# Nanobody design against a Micrococcaceae glutaredoxin family protein

The target is a small glutaredoxin family protein from Micrococcaceae; the sequence used here may be a single domain of it.

Target sequence: MSDHVHVEVLTKPGCHLCAEALATTEAACAEFGLSYTETNIENDAALLTQFAEEIPVLRINGTVRDFWKFDPARLRRLLAEATGPSAGR

Starting nanobody (VHH), 115 residues: QVQLVESGGGLVQAGGSLRLSCAASGFTEPILHMAWYRQAPGKEREWVAAISWIEDLTKYADSVKGRFTISRDNAKNTVYLQMNSLKPEDTAVYYCYVRSSGRYWGQGTQVTVSA

This is the structural model for those sequences.
């Protein structure tokens, strides 16, 4: 189950919103037995071009699912959807 | 197929106002936020304002704060940009932007502010 769910937070140093987003992500991932990756975009021109004005960005299995402020309840729903059967079955 | 249809651009004297609209359609993934960018001749495209489609949250570039207001109508999948106190420096092509799982851009609408 957890092997097919990859949670990633795009950030950069000095990002004021990023600490709260990472804390929320860590707590939610812990509830589901998941880990997450923090990816610093500052030295990656492609990521900067795509995401500089949207950080922090939440990606789940490569898909952007949230940005700026992550609501804990929404994040739990997204993780439940990713770890279980599709809601749109 | 995804479509972004901008409208509301035009020619206006300095100090005047314009309201831009962008209607989004054809999305199979949820829209996360919409934004406006602009590009003046010979310059790089720059971010202007963004609004969350999910939360009650907006952000503005410093150069437009207090003059521009971004708003939305979720039922119509439409974002608006109310531009007040326009300056010649605001002259640009304004592009609608949608963040979904990917990035989507409109065709652009010309805003020209004459002195």
């Amino acid at each position: 189950m957890s092997d097919h769910v990859h949670v990633e937070v795009l950030t950069k140093p000095g990002c004021h919103l990023c600490a709260e987003a990472l804390a929320t992500t860590e707590a939610a991932c812990a509830e589901f037995g998941l880990s997450y990756t923090e990816t610093n975009i500052e030295n990656d021109a492609a990521l900067l071009t795509q995401f500089a004005e949207e950080i922090p960005v939440l990606r789940i299995n490569g898909t952007v699912r949230d940005f700026w402020k992550f609501d804990p309840a929404r994040l739990r729903r997204l993780l439940a959807e990713a770890t279980g059967p599709s809601a749109g079955r | 197929q995804v479509q972004l249809v901008e409208s509301g651009g035009g020619l206006v004297q300095a100090g005047g106002s314009l309201r831009l609209s962008c209607a989004a359609s054809g999305f199979t993934e949820p829209i996360l936020h919409m934004a406006w960018y602009r590009q003046a001749p010979g310059k790089e495209r720059e971010w202007v304002a963004a609004i969350s489609w999910i939360e009650d949250l907006t952000k503005y570039a410093d150069s437009v704060k207090g003059r521009f207001t971004i708003s939305r109508d979720n039922a119509k999948n439409t974002v608006y940009l109310q531009m007040n106190s326009l300056k010649p420096e605001d002259t640009a092509v304004y592009y609608c932007y949608v963040r979904s799982s990917g990035r989507y851009w409109g065709q652009g609408t010309q805003v020209t502010v004459s002195a």

The site on the target runs from a helical stretch containing Gln50, Phe51, Glu53 and Glu54, across a strand from Val64 to Phe67, to the loop residues Trp68 and Lys69 and the helical Arg74. Numbering is sequential along each chain, with no antibody scheme applied.

All structures are computer models, and the effects on binding are predictions from scoring their interfaces, not measurements. Each trial modifies the working design, meaning the best one so far.

## CDR1 and CDR2 along the target's strand and loop

Trial 1 makes the change L57E in CDR2, which is predicted to be advantageous. The binder's Leu57 rests against target Trp68. Glutamate keeps that contact and also reaches target Lys69, forming a salt bridge. The charge pairing plausibly helps in this setting, although binder Tyr97 loses some packing against target Glu54. Glu57 enters the working design.

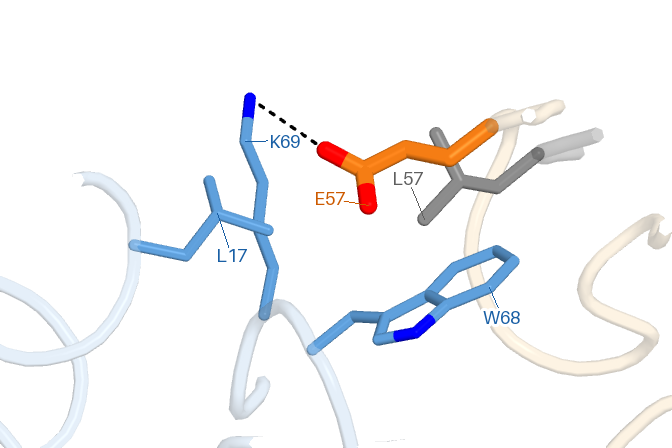
L57E beside target Trp68 and Lys69, with the old side chain in gray, the new one in orange and target residues in blue. Each close-up shows one of several predicted models, with close polar atoms joined by dashes; the discussion ignores those that don't recur across predictions.

Trial 2, L32Y/I51Q, brings a predicted loss. In CDR1, Leu32 lies against target Val64, Arg65 and Phe67, while Ile51 in CDR2 only grazes Trp68. Neither replacement holds a steady contact, and the nanobody settles in a different pose. A larger, more polar tyrosine may fit the strand poorly, but the two changes cannot be separated. Both are dropped.

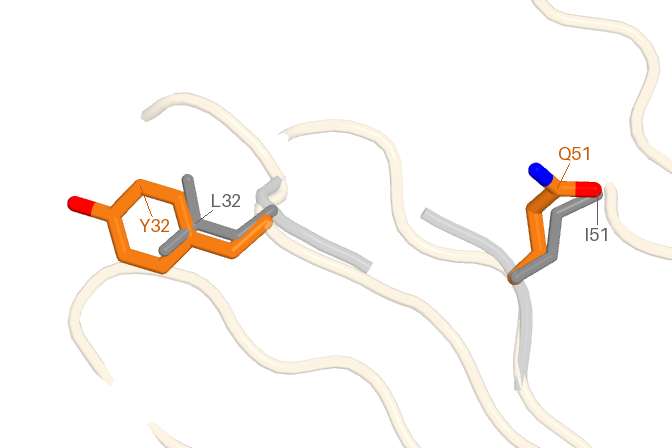
L32Y/I51Q, with the old binder laid onto the new pose and no target residue near enough to draw.

In trial 3, L32G/A50R is predicted to be severely damaging. Glycine removes the side chain that covers the target's strand, and arginine puts a long, charged group where the binder's small Ala50 meets target Trp68. No reliable pose emerges, so lost packing and crowding are only possible explanations. The working design stands.

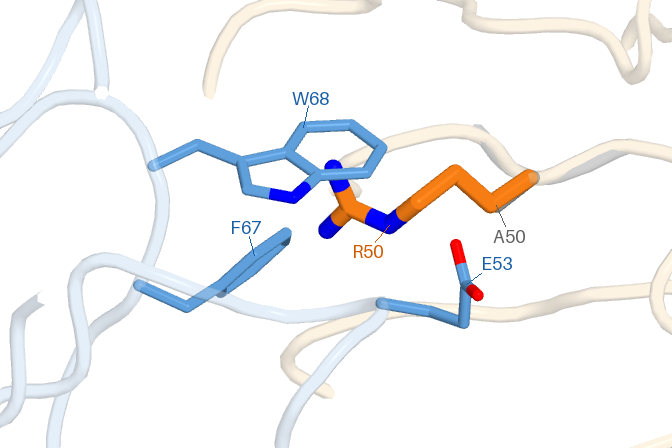
A50R near target Glu53, Phe67 and Trp68, with the variant laid onto the earlier design's pose.

Trial 4 introduces E55T in CDR2, for a large predicted gain. The binder's Glu55 sits close to a like charge, target Asp66 (Asp71 in the starting model). Neutral threonine makes no steady contact, so the benefit probably comes from relieving repulsion. Binder Arg99 also regains its packing on target Val64. Thr55 is carried forward.

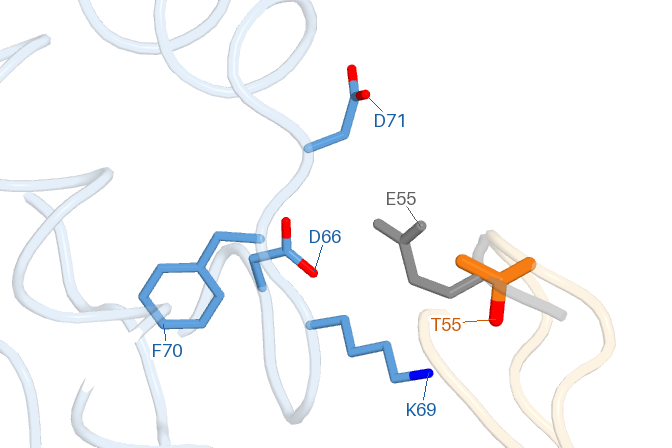
E55T near target Asp66, Lys69, Phe70 and Asp71.

## CDR3 at the helix and CDR2 beside Arg74

Trial 5 combines L32Q/R99Y/S100I and gives a large predicted loss. In the working design, CDR3's Arg99 forms a salt bridge with target Glu54 and lies against Phe51 and Val64, which binder Ser100 also brushes. Tyrosine cannot supply that charge, and glutamine makes the binder's strand contact at position 32 polar. Either could matter, but the variant has no trustworthy pose to examine and is set aside.

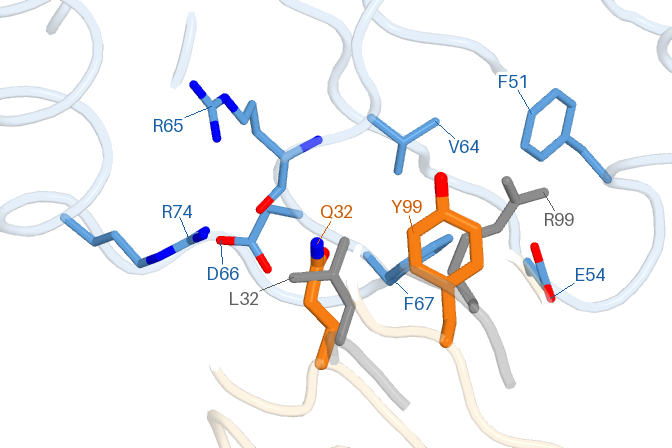
R99Y and L32Q, with target Phe51, Glu54, Val64 to Phe67 and Arg74.

R103K, the only change in trial 6, is predicted to be strongly damaging. CDR3's Arg103 packs against target Gln50, whereas lysine just skims Thr49 and Gln50. Both side chains are positive, which suggests that arginine's reach and broad, flat guanidinium group are what suit this spot. Arg103 stays.

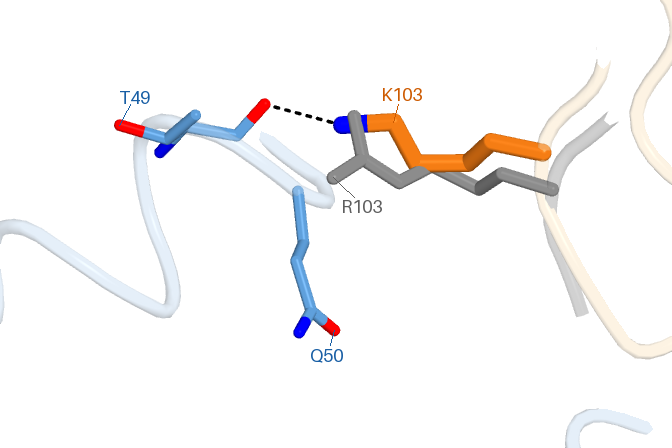
R103K beside target Thr49 and Gln50.

Trial 7 tests I54F in CDR2, and the predicted loss is large. Isoleucine and phenylalanine both lie against target Arg74, while elsewhere binder Arg99 slips off target Val64. The rigid ring may be harder to accommodate, though the contacts do little to explain so large an effect. The change is not kept.

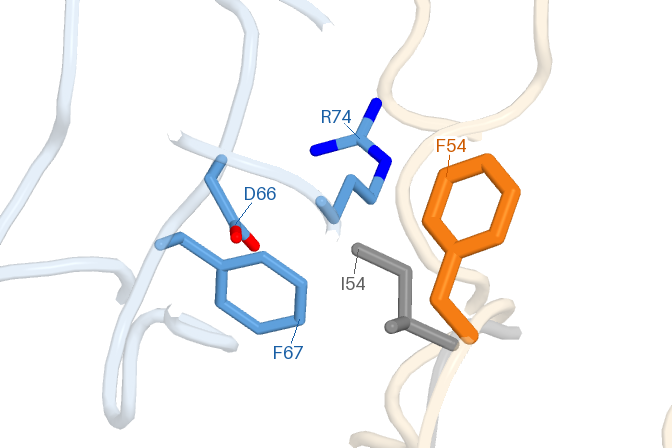
I54F near target Asp66, Phe67 and Arg74.

For trial 8, I54T/E57L/S100A, the prediction is a heavy loss. The binder's smaller, polar Thr54 no longer holds target Arg74. Leu57 touches Trp68 and Lys69 without a salt bridge, and Ala100 gives up serine's faint contact with Val64. Binder His33 picks up target Trp68, but Arg99 comes away from Phe51 and Val64. With so much shifting, no single change can be blamed, and none is adopted.

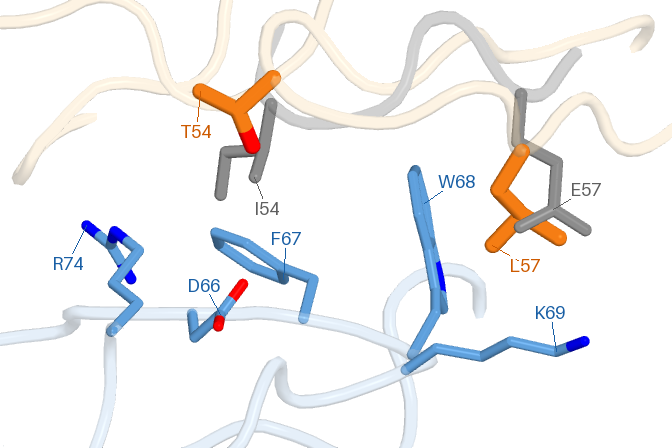
E57L and I54T, with target Asp66 to Lys69 and Arg74.

Trial 9, S100L, is predicted to be tolerated, with essentially no gain or loss. Like serine, leucine at this CDR3 position only brushes target Val64, so its added hydrophobic surface appears to go unused. Binder Arg99 again loses its packing on Val64, suggesting that this contact alone does not account for the larger losses. The working design keeps Ser100.

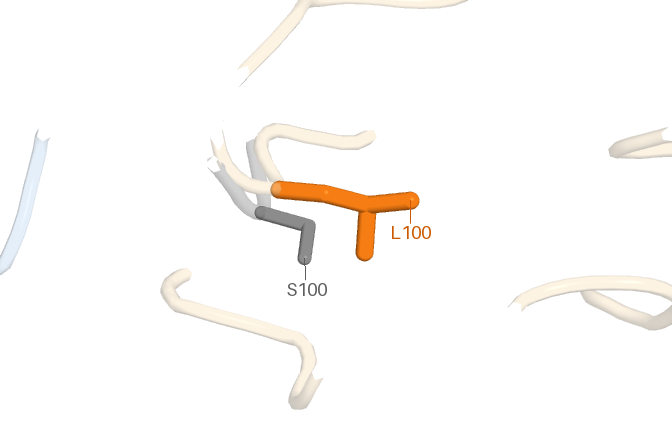
S100L, with no target residue close enough to be shown.

## The contacts around target Glu54 and Trp68

In trial 10, Y97W at the base of CDR3 is predicted to be very damaging. The binder's Tyr97 donates a hydrogen bond to target Glu54. Tryptophan instead packs against Glu53, Glu54 and Trp68, and the pose changes. The bulkier ring may push the nanobody out of its earlier fit, so touching more of the target is no benefit here. Tyr97 remains.

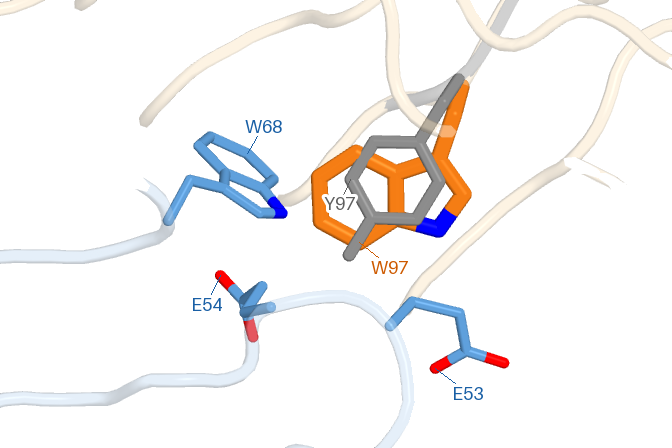
Y97W with target Glu53, Glu54 and Trp68, the old binder laid onto the new pose.

Trial 11 pairs I51A/R103K and shows a large predicted loss. Binder position 51 has no steady target contact as either isoleucine or alanine. Lys103 once more only skims target Thr49 and Gln50, and binder Arg99 leaves Val64. Since R103K does comparable damage alone, it is the likely cause, and little can be inferred about Ala51. The pair is discarded.

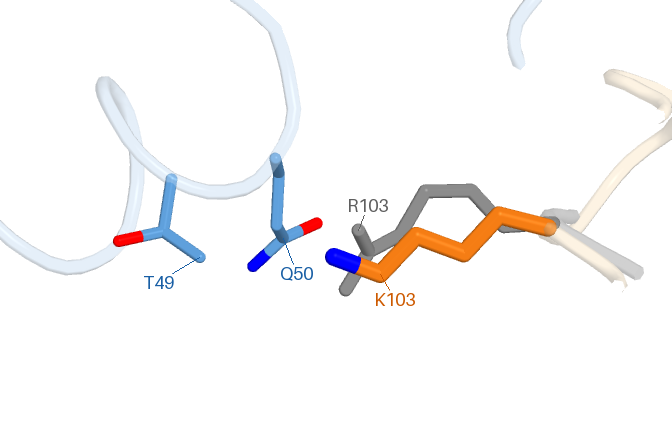
R103K next to target Thr49 and Gln50.

With I54V/K59H in trial 12, a steep loss is predicted. Both changes shorten CDR2 side chains that touch the target: Ile54 at Arg74, and Lys59 at Trp68. Valine may fall short, and histidine lacks the flexible chain that lysine can lay along an aromatic ring. The pose is too uncertain to check either idea, and neither change is retained.

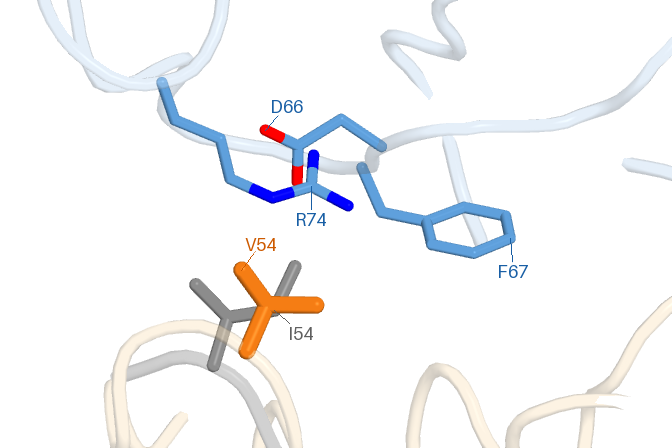
I54V near target Asp66, Phe67 and Arg74.

Trial 13, I54L/Y97L/G102L, is predicted to be advantageous. The binder's Leu54 maintains the packing on target Arg74 with an aliphatic side chain of the same size. Leu97 gives up the hydrogen bond to target Glu54, and CDR3 position 102 has no steady contact before or after. Binder Arg99 also loses target Phe51. These contacts do not explain the gain, but they show that the Tyr97 hydrogen bond is dispensable in this combination. All three changes join the working design.

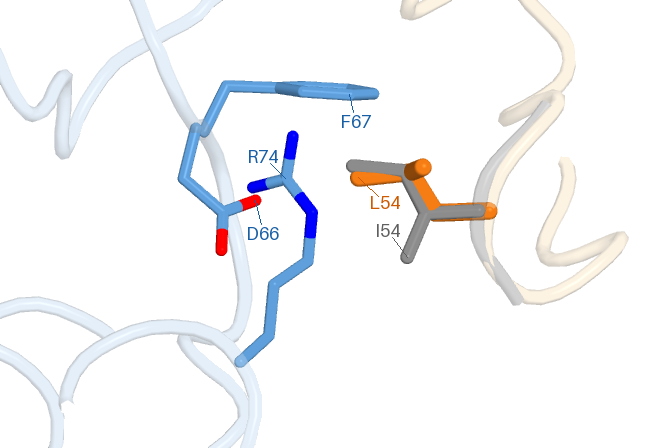
I54L alongside target Asp66, Phe67 and Arg74.

Trial 14 applies S52I/R99H, with a large predicted loss. CDR2's small Ser52 fits against target Phe67 and Trp68; isoleucine meets Arg65 and Phe67 instead, in an altered pose. Binder His99 hydrogen-bonds to the backbone of target Gln50 and touches Phe51 and Glu54, but arginine's salt bridge is gone. The missing charge pair, the added bulk at position 52, or both could be responsible. The working design is unchanged.

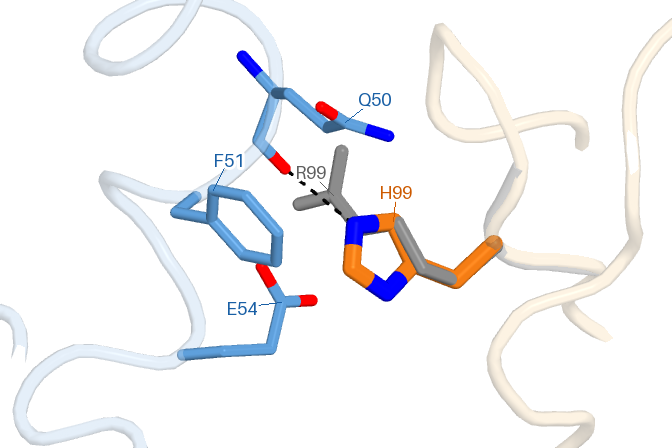
R99H with target Gln50, Phe51 and Glu54, the old binder laid onto the new pose.

The changes in trial 15, K59L/S100L/R103T, are predicted to be highly damaging together. They replace the long, basic binder side chains that rest on target Trp68 and Gln50, and no dependable pose results. S100L was tolerated alone on an earlier design, so suspicion falls on the other two, particularly given the sensitivity of position 103. None is carried forward.

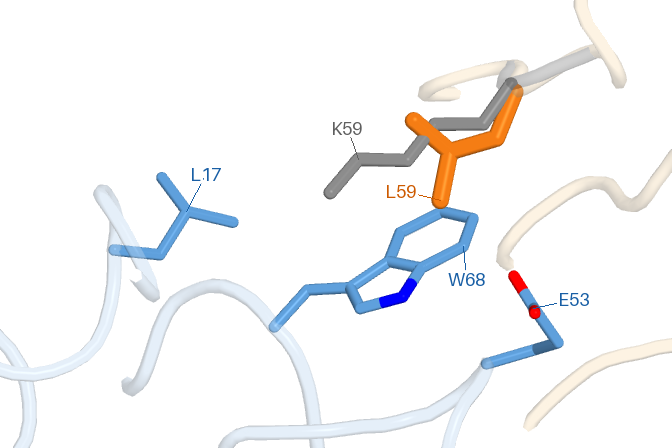
K59L near target Leu17, Glu53 and Trp68, with the variant laid onto the earlier design's pose.

Trial 16 makes I51A/E57L and yields a predicted gain. Binder position 51 still has no steady target contact. Leu57 gives up the salt bridge to target Lys69 but packs against both Lys69 and Trp68. Glutamate was favored over leucine in trial 1, so the preference may depend on the surrounding changes, or Ala51 may help indirectly; the contacts do not settle it. Both changes are kept.

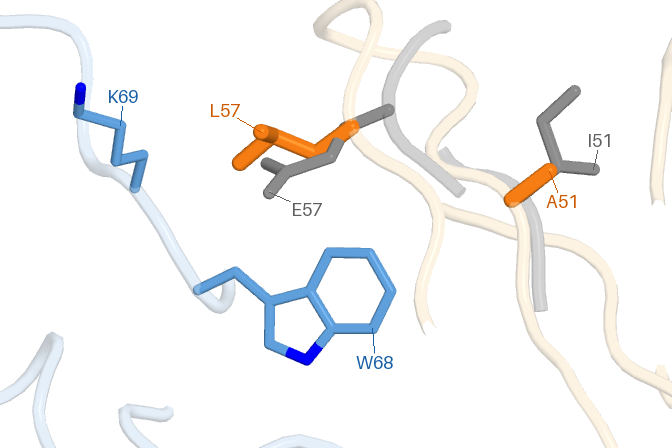
E57L and I51A, with target Trp68 and Lys69.

## The resulting interface

The best design overall comes from trial 16. It carries I51A/I54L/E55T/Y97L/G102L, with position 57 back at its original leucine. It shows a large predicted gain over the start, and its interface is modelled with confidence.

Final sequence: QVQLVESGGGLVQAGGSLRLSCAASGFTEPILHMAWYRQAPGKEREWVAAASWLTDLTKYADSVKGRFTISRDNAKNTVYLQMNSLKPEDTAVYYCLVRSSLRYWGQGTQVTVSA

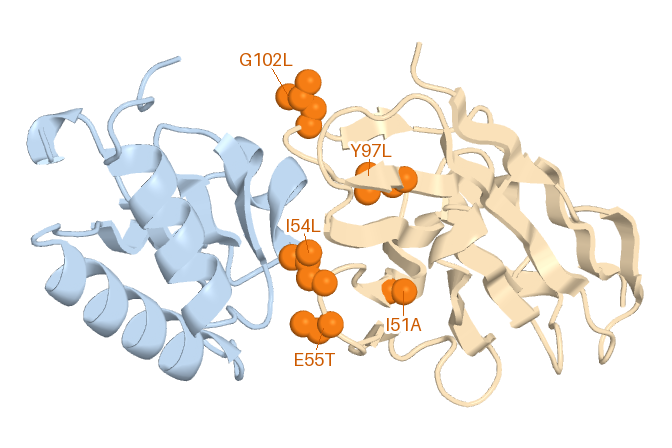
The final complex, with the target in pale blue, the binder in pale orange and side chains that differ from the start as orange spheres.

## What the target wants from a binder

At the target's helix, the predictions favor binder Arg99 paired with Glu54 and Arg103 lying against Gln50, where even lysine is a poor substitute. Binder His33 hydrogen-bonds to target Glu54 and framework Trp47 packs on Glu53, though neither was varied.

Along the strand and loop, the favored designs keep binder Leu32 over Val64, Arg65 and Phe67, small Ala50 and Ser52 against the aromatic Phe67–Trp68 pair, and Lys59 along Trp68. These binder residues, like Arg99, were changed only in combinations, so their individual importance is less certain. Binder position 57 can meet Trp68 and Lys69 with glutamate or leucine, and position 54 suits isoleucine or leucine against Arg74.

The predictions favor a neutral residue such as threonine at binder position 55, near the target's Asp66 and Asp71. They argue against a negative charge there, against phenylalanine at position 54, and against tryptophan at position 97.